Q: The target is the ribonuclease VapC: MYMLDTNICIYIIKNKPASVRAKFEQMQIGDVAMSMITFGELEYGALRSQNAIRQLQIIDDLSRYIPVLAMQQEVAKTYAEIRADLTSKGTPIGNNDLWIAAHARTIGATLVSNNTKEFVRVDGLKLENWV

The starting minibinder is: SLEAEREAMAKRQMDAPAALSYHKHKGDTEGYEATLAEAKKDEKVKAFVEAFLKYAALYGDGLTIKHILDFQRLYGEQFL

Structure prediction before any mutation:
Amino acid sequence: MYMLDTNICIYIIKNKPASVRAKFEQMQIGDVAMSMITFGELEYGALRSQNAIRQLQIIDDLSRYIPVLAMQQEVAKTYAEIRADLTSKGTPIGNNDLWIAAHARTIGATLVSNNTKEFVRVDGLKLENWV
Amino acid sequence: SLEAEREAMAKRQMDAPAALSYHKHKGDTEGYEATLAEAKKDEKVKAFVEAFLKYAALYGDGLTIKHILDFQRLYGEQFL
């Protein structure tokens, strides 16, 4: 299973770069998902846009093909572990990225992101970049 | 209202191919049958879903997201 980060979802919506959307379209339903954190970021971006109604509909349509995964309590334990490790190394990452990484690692998903420089710091996280 | 019913029918039609494919991929027989039953509440949605299942059978385990999107794009308006 692949977990797509927020930017990868945006690339799919915009078809920019076209290669990311093309790779997504070759997947099967059930092989891709997004964290509820990513869904929240997409919804926030839509609410800030000039055409919120249209953007919210686009996200709803996307969630039909990229299911939104809720987080169990174990994700919070994984979040704390990753945060403590990165803090001790002096290499913090953004808070929402921490939650997304914790979610992916907890469920054994491969995180898909173009921001690999930050996510490689997370031990035990499987990563791909579709860009 | 008539508009509300058309919107509900359109949503069932848009939802059904992805939901059926998801439940099949996960081996969720209960979810699959519930989705199928919901689609059958309207004859046009039922016909659309039956056409989708015949189409999907051509690809078997190789059915992709693109195949589902293409079916929706090409055939969605014919049933609504």

A: All structures and binding effects here are model predictions, so experiments might show something different.

Q: Is the R12L, G62N, K66R candidate expected to keep, gain or lose binding?

A: It is predicted to keep it. In binder helix 4, R66 retains lysine's backbone hydrogen bond and packing with target E25 and adds a salt bridge, with no evident net benefit. Binder position 12 stays off the target, and 62 still only grazes target Q28. The start remains the incumbent, the design to beat.

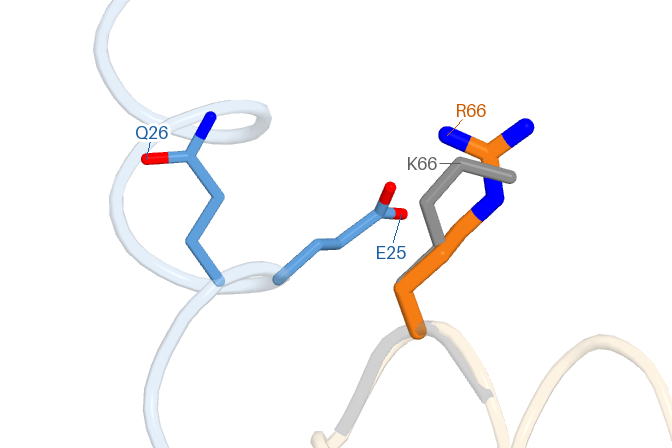
Binder K66R beside target E25 and Q26, with the old side chain gray, the new one orange and target residues blue. In every panel, a dashed line is a polar contact in that particular model; only those that persist from model to model count as bonds in the text.

Q: With Y22Q, D61V and T64I, does the binder become less sticky?

A: Yes, far less in the prediction. Binder Y22 lay against target I29, G30 and P67, while binder D61 made a backbone hydrogen bond to target Q28 and binder T64 touched target Q26. Losing the aromatic ring may hurt, but no reliable pose emerges to confirm that.

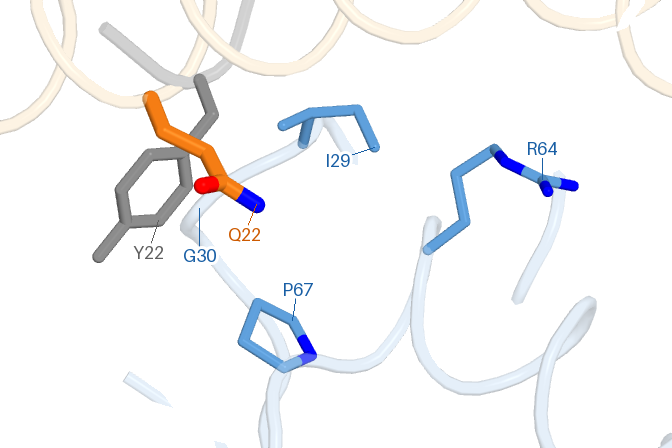
Binder Y22Q, overlaid on the earlier pose, with target I29, G30, R64 and P67.

Q: Relative to the incumbent, is the R12L, S21P candidate tighter or looser?

A: Tighter, as modelled, so both substitutions carry forward. In helix 1, binder P21 rests on target I29 as serine did, and L12 has no lasting contact. Binder R73 gains a salt bridge to target E25, and binder F79 meets target Q57. Binder M14 trades its hydrogen bond to target R64 for packing, while binder H25 loses target I29 and D31. The benefit may be indirect.

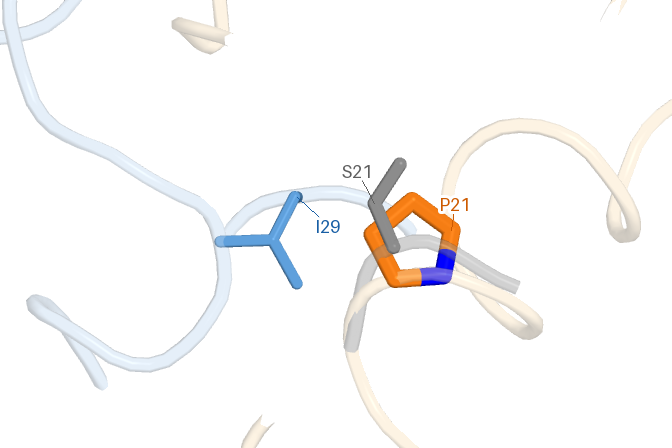
Binder S21P beside target I29.

Q: Should M14Q with K66E keep, gain or lose binding?

A: A large loss is predicted, with no dependable pose. Binder M14 leaned on target R64, and binder K66 on target E25. Placing a glutamate beside E25 plausibly causes repulsion, though M14Q may contribute.

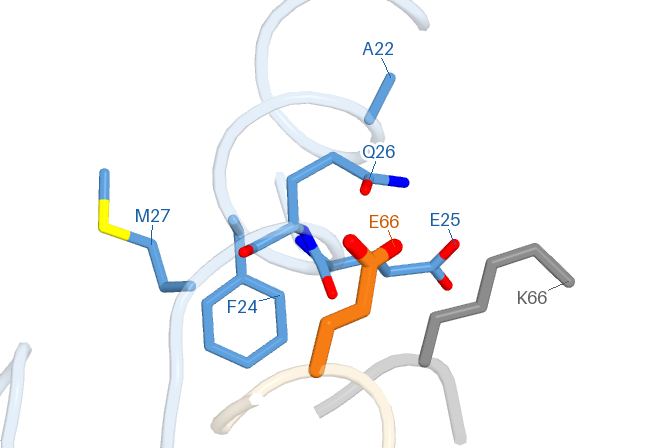
Binder K66E, overlaid on the earlier pose, near target F24, E25 and Q26.

Q: Do K66R, Q72E and Q78A make the binder less sticky?

A: Yes, much less, by prediction. Binder R66 keeps its hold on target E25, and binder A78 remains peripheral. Binder E72, replacing a marginal contact, even forms a salt bridge with target R64 and a hydrogen bond with Y65. Binder R73 loses its bridge to target E25, but the contacts hardly explain so large a drop.

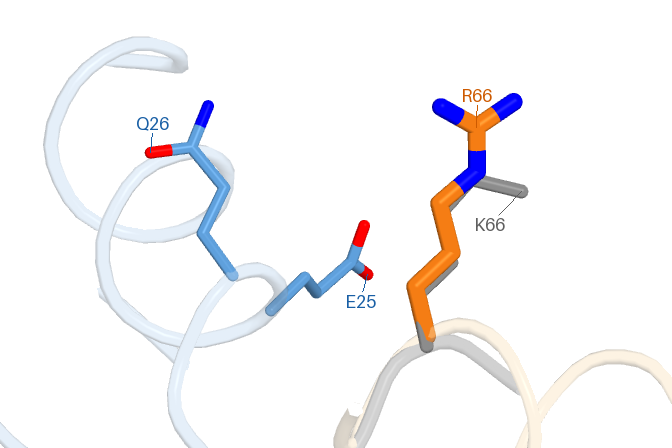
Binder K66R beside target E25 and Q26.

Q: Is the D61H, Q72L candidate tighter or looser?

A: Far looser in the model, which cannot place it with confidence. Binder loop residue D61 had a backbone hydrogen bond to target Q28, and binder Q72 only brushed target Y65. Aspartate might support the loop's shape, but either substitution could be responsible.

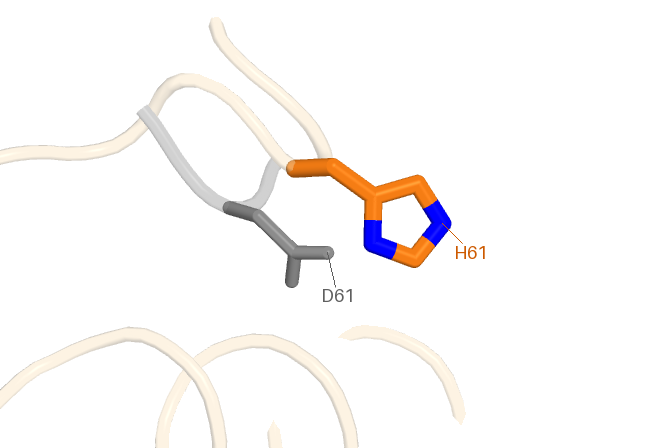
Binder D61H, overlaid on the earlier pose, with no target residue near enough to draw.

Q: What is expected of P21S, K66R and L69K: binding kept, gained or lost?

A: A heavy loss is expected, and the pose shifts. Binder L69 packed against target E25 and Y65; lysine keeps Y65 and pairs with E25, but approaches the positive target R21, which may repel it. Binder R66 holds its contacts, while binder S21, M14 and R73 lose target I29, R64 and E25, respectively.

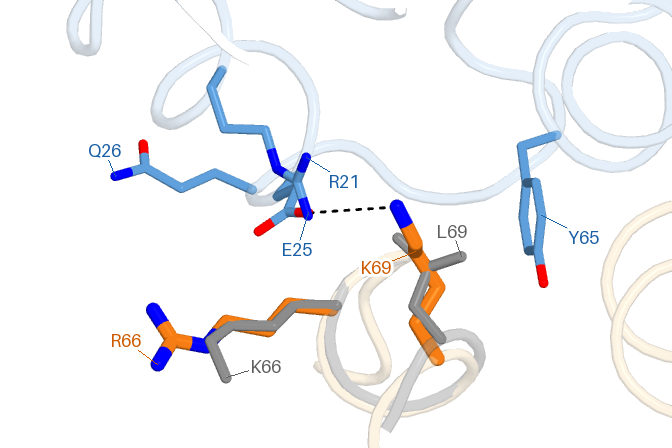
Binder L69K and K66R with target R21, E25, Q26 and Y65.

Q: With Y22F and T64L, is the binder less sticky?

A: Yes, far less as computed, and its placement is uncertain. Binder position 22 loses the hydroxyl from a ring that covered target I29, G30 and P67. Binder T64, against target Q26, gives way to a larger, nonpolar leucine. Either could matter.

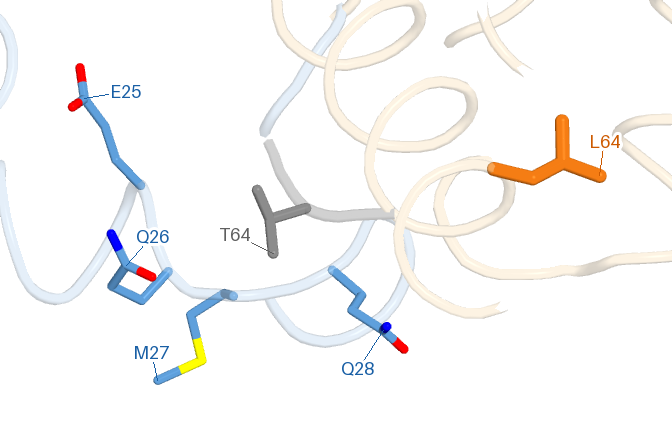
Binder T64L, overlaid on the earlier pose, near target E25, Q26, M27 and Q28.

Q: Does E5K with I68V bind more tightly or more loosely?

A: Much more loosely, the model predicts. Binder position 5 stays clear of the target. In helix 4, the shorter V68 keeps target Y65 but loses I29, and binder P21 and Y22 lose target I29 and P67, respectively. Packing seems to loosen in this combination, though neither substitution is isolated.

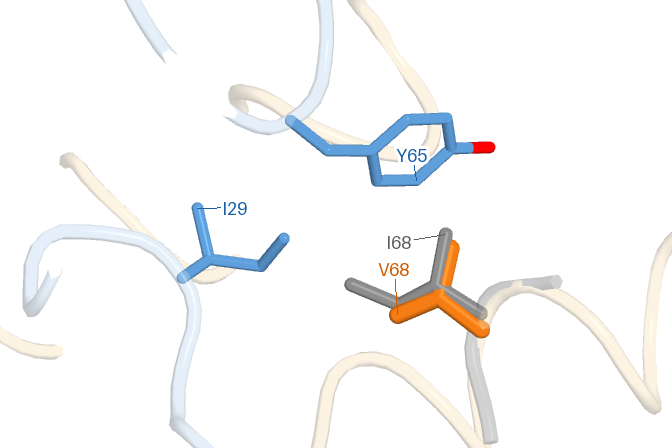
Binder I68V with target I29 and Y65.

Q: Would K11V, K66L and L80V keep, gain or lose binding?

A: They are predicted to lose a great deal, leaving no trustworthy pose. Binder K11 sat near the like charge of target R64, and binder K66 against target E25. The binder's terminal L80 nestled among target I13, D61, L62 and Y65. Disturbed packing may outweigh any relief from repulsion.

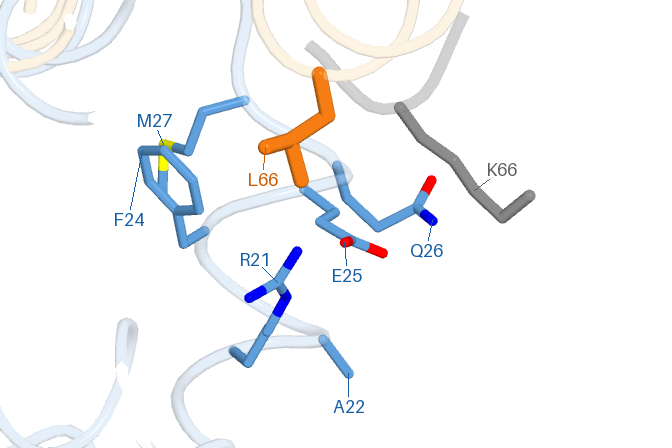
Binder K66L, overlaid on the earlier pose, near target R21, E25 and Q26.

Q: Does stickiness fall with I68T and L69I?

A: Yes, it is predicted to fall. Both binder positions keep target Y65, but polar T68 loses target I29 and the differently branched I69 loses target E25. Binder R73 and F79 also shed contacts, suggesting that helix 4 fits less well.

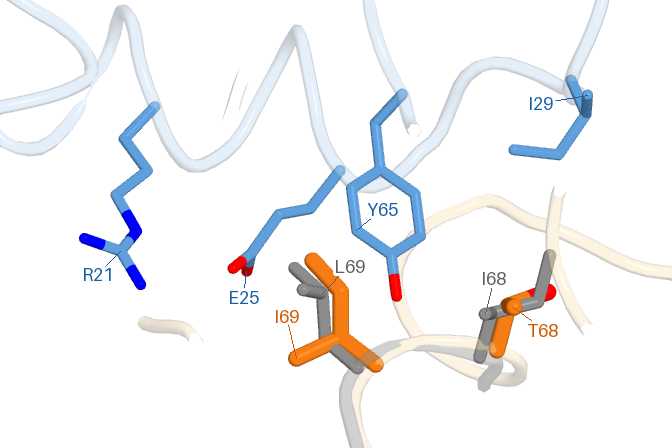
Binder L69I and I68T with target R21, E25, I29 and Y65.

Q: Is the K11A, G62D, T64Y candidate tighter or looser than the incumbent?

A: Far looser by prediction, without a credible pose. Alanine removes a positive charge near target R64. In the binder loop, G62 skimmed target Q28 and T64 met target Q26, so added charge and bulk might distort the fit there.

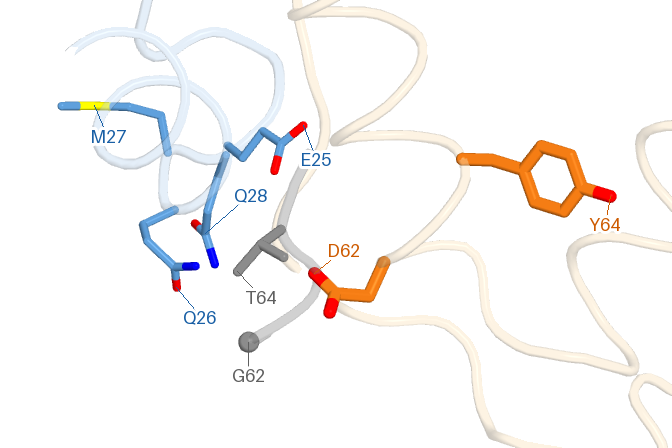
Binder T64Y and G62D, overlaid on the earlier pose, near target E25, Q26, M27 and Q28.

Q: Is P21V with R73E likely to keep, gain or lose binding?

A: Predicted binding is about the same, so the incumbent stays. Binder V21 touches target I29 as proline did. Binder E73 gives up both the bridge to target E25 and an unfavorable closeness to target R21, effects that may cancel.

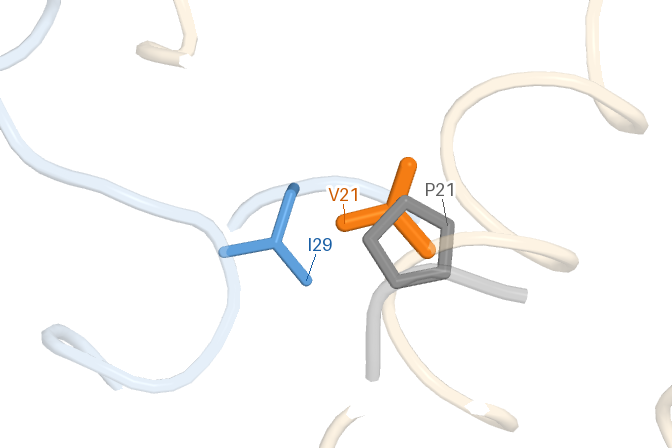
Binder P21V beside target I29.

Q: With P17V, P21S and I68V, does the binder become less sticky?

A: No, it is predicted to be stickier, and becomes the incumbent. Binder V17 makes no stable contact, S21 keeps target I29, and V68 now retains target I29 while losing Y65. Binder H25 gains hydrogen bonds to target Q28 and D31, a possible source of the gain. P21S and I68V each appeared in poorer candidates, so context seems to matter.

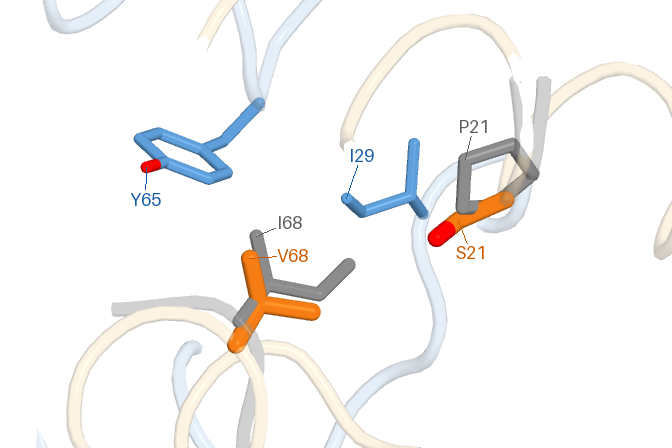
Binder I68V and P21S with target I29 and Y65.

Q: Is the L63K, I65M candidate tighter or looser?

A: Far looser as modelled, with no settled pose. Binder L63 made a backbone hydrogen bond to target Q28. Binder I65 sat among target F24, E25, M27, Q28, I29 and Y65, a pocket that may suit compact, branched isoleucine better than flexible methionine, although L63K could share the blame.

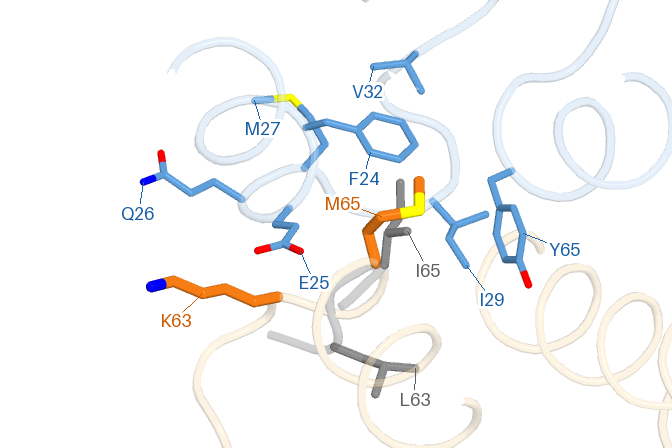
Binder I65M and L63K, overlaid on the earlier pose, with target F24, M27, I29 and Y65.

Q: Should T64N with I65F keep, gain or lose binding?

A: The prediction is a large loss. Binder N64 still meets target Q26. Binder F65 keeps the backbone hydrogen bonds to target E25 and M27 but stops packing against M27 and Q28. The ring may fit poorly, though its effect cannot be separated from T64N.

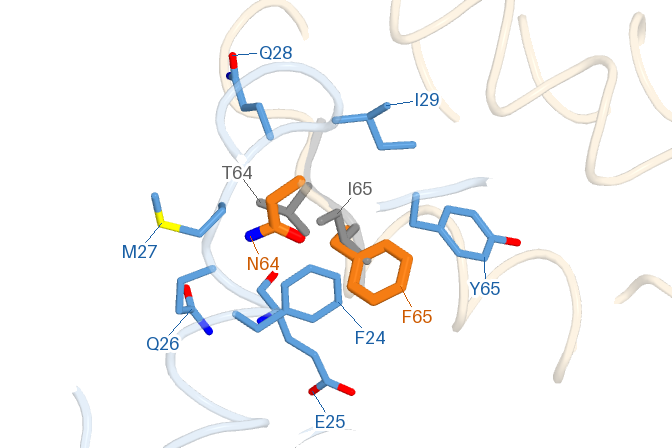
Binder I65F and T64N with target F24, Q26, M27, Q28, I29 and Y65.

Q: Do V17I and V68L leave the binder less sticky?

A: No, about equally sticky in the prediction, so the incumbent stands. Binder position 17 remains off the interface. Where V68 rested on target I29, leucine only grazes target I29 and Y65, and binder S21 loses I29 too. Those contacts alone apparently do not decide the outcome.

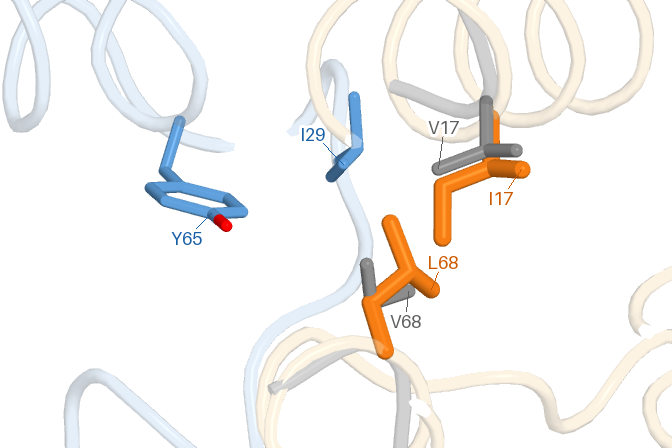
Binder V68L and V17I with target I29 and Y65.

Q: Which design is best overall?

A: The one carrying R12L, P17V and I68V, with serine restored at 21. It is predicted to bind far better than the start, with a confidently modelled interface: SLEAEREAMAKLQMDAVAALSYHKHKGDTEGYEATLAEAKKDEKVKAFVEAFLKYAALYGDGLTIKHVLDFQRLYGEQFL

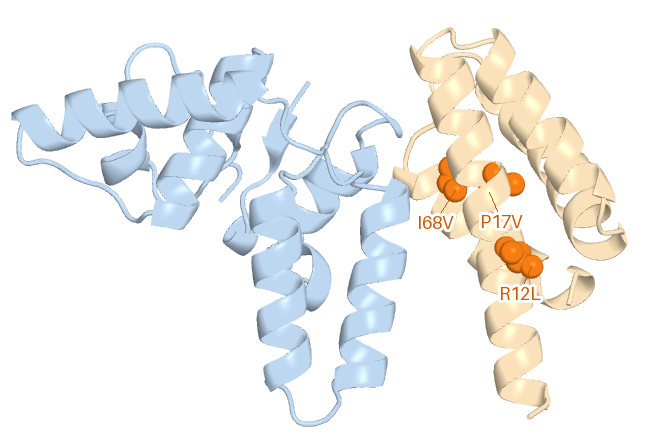
The final complex, with the target pale blue, the binder pale orange and side chains that differ from the start as orange spheres.

Q: What does this target want from a binder?

A: The predictions favor isoleucine at binder 65, set among target F24, M27, I29 and Y65, with leucine at binder 69 alongside. Backbone hydrogen bonds tie binder D61, L63, I65 and K66 to the target stretch from E25 to Q28. Binder 66 seems to accept lysine or arginine.

From helix 1, they favor aromatic Y22 over target I29 and G30, polar H25 bonding to target Q28 and D31, and K26 reaching target G30. Binder K11 and D15 supply complementary charges to target D60 and R64. Binder positions 21 and 68 allow some variation, depending on context.

They disfavor methionine or phenylalanine at binder 65, glutamate or leucine at 66, lysine at 69, and replacing binder Y22, D61 or the small, polar T64. Each warning is an inference, since these substitutions all come in combination with others.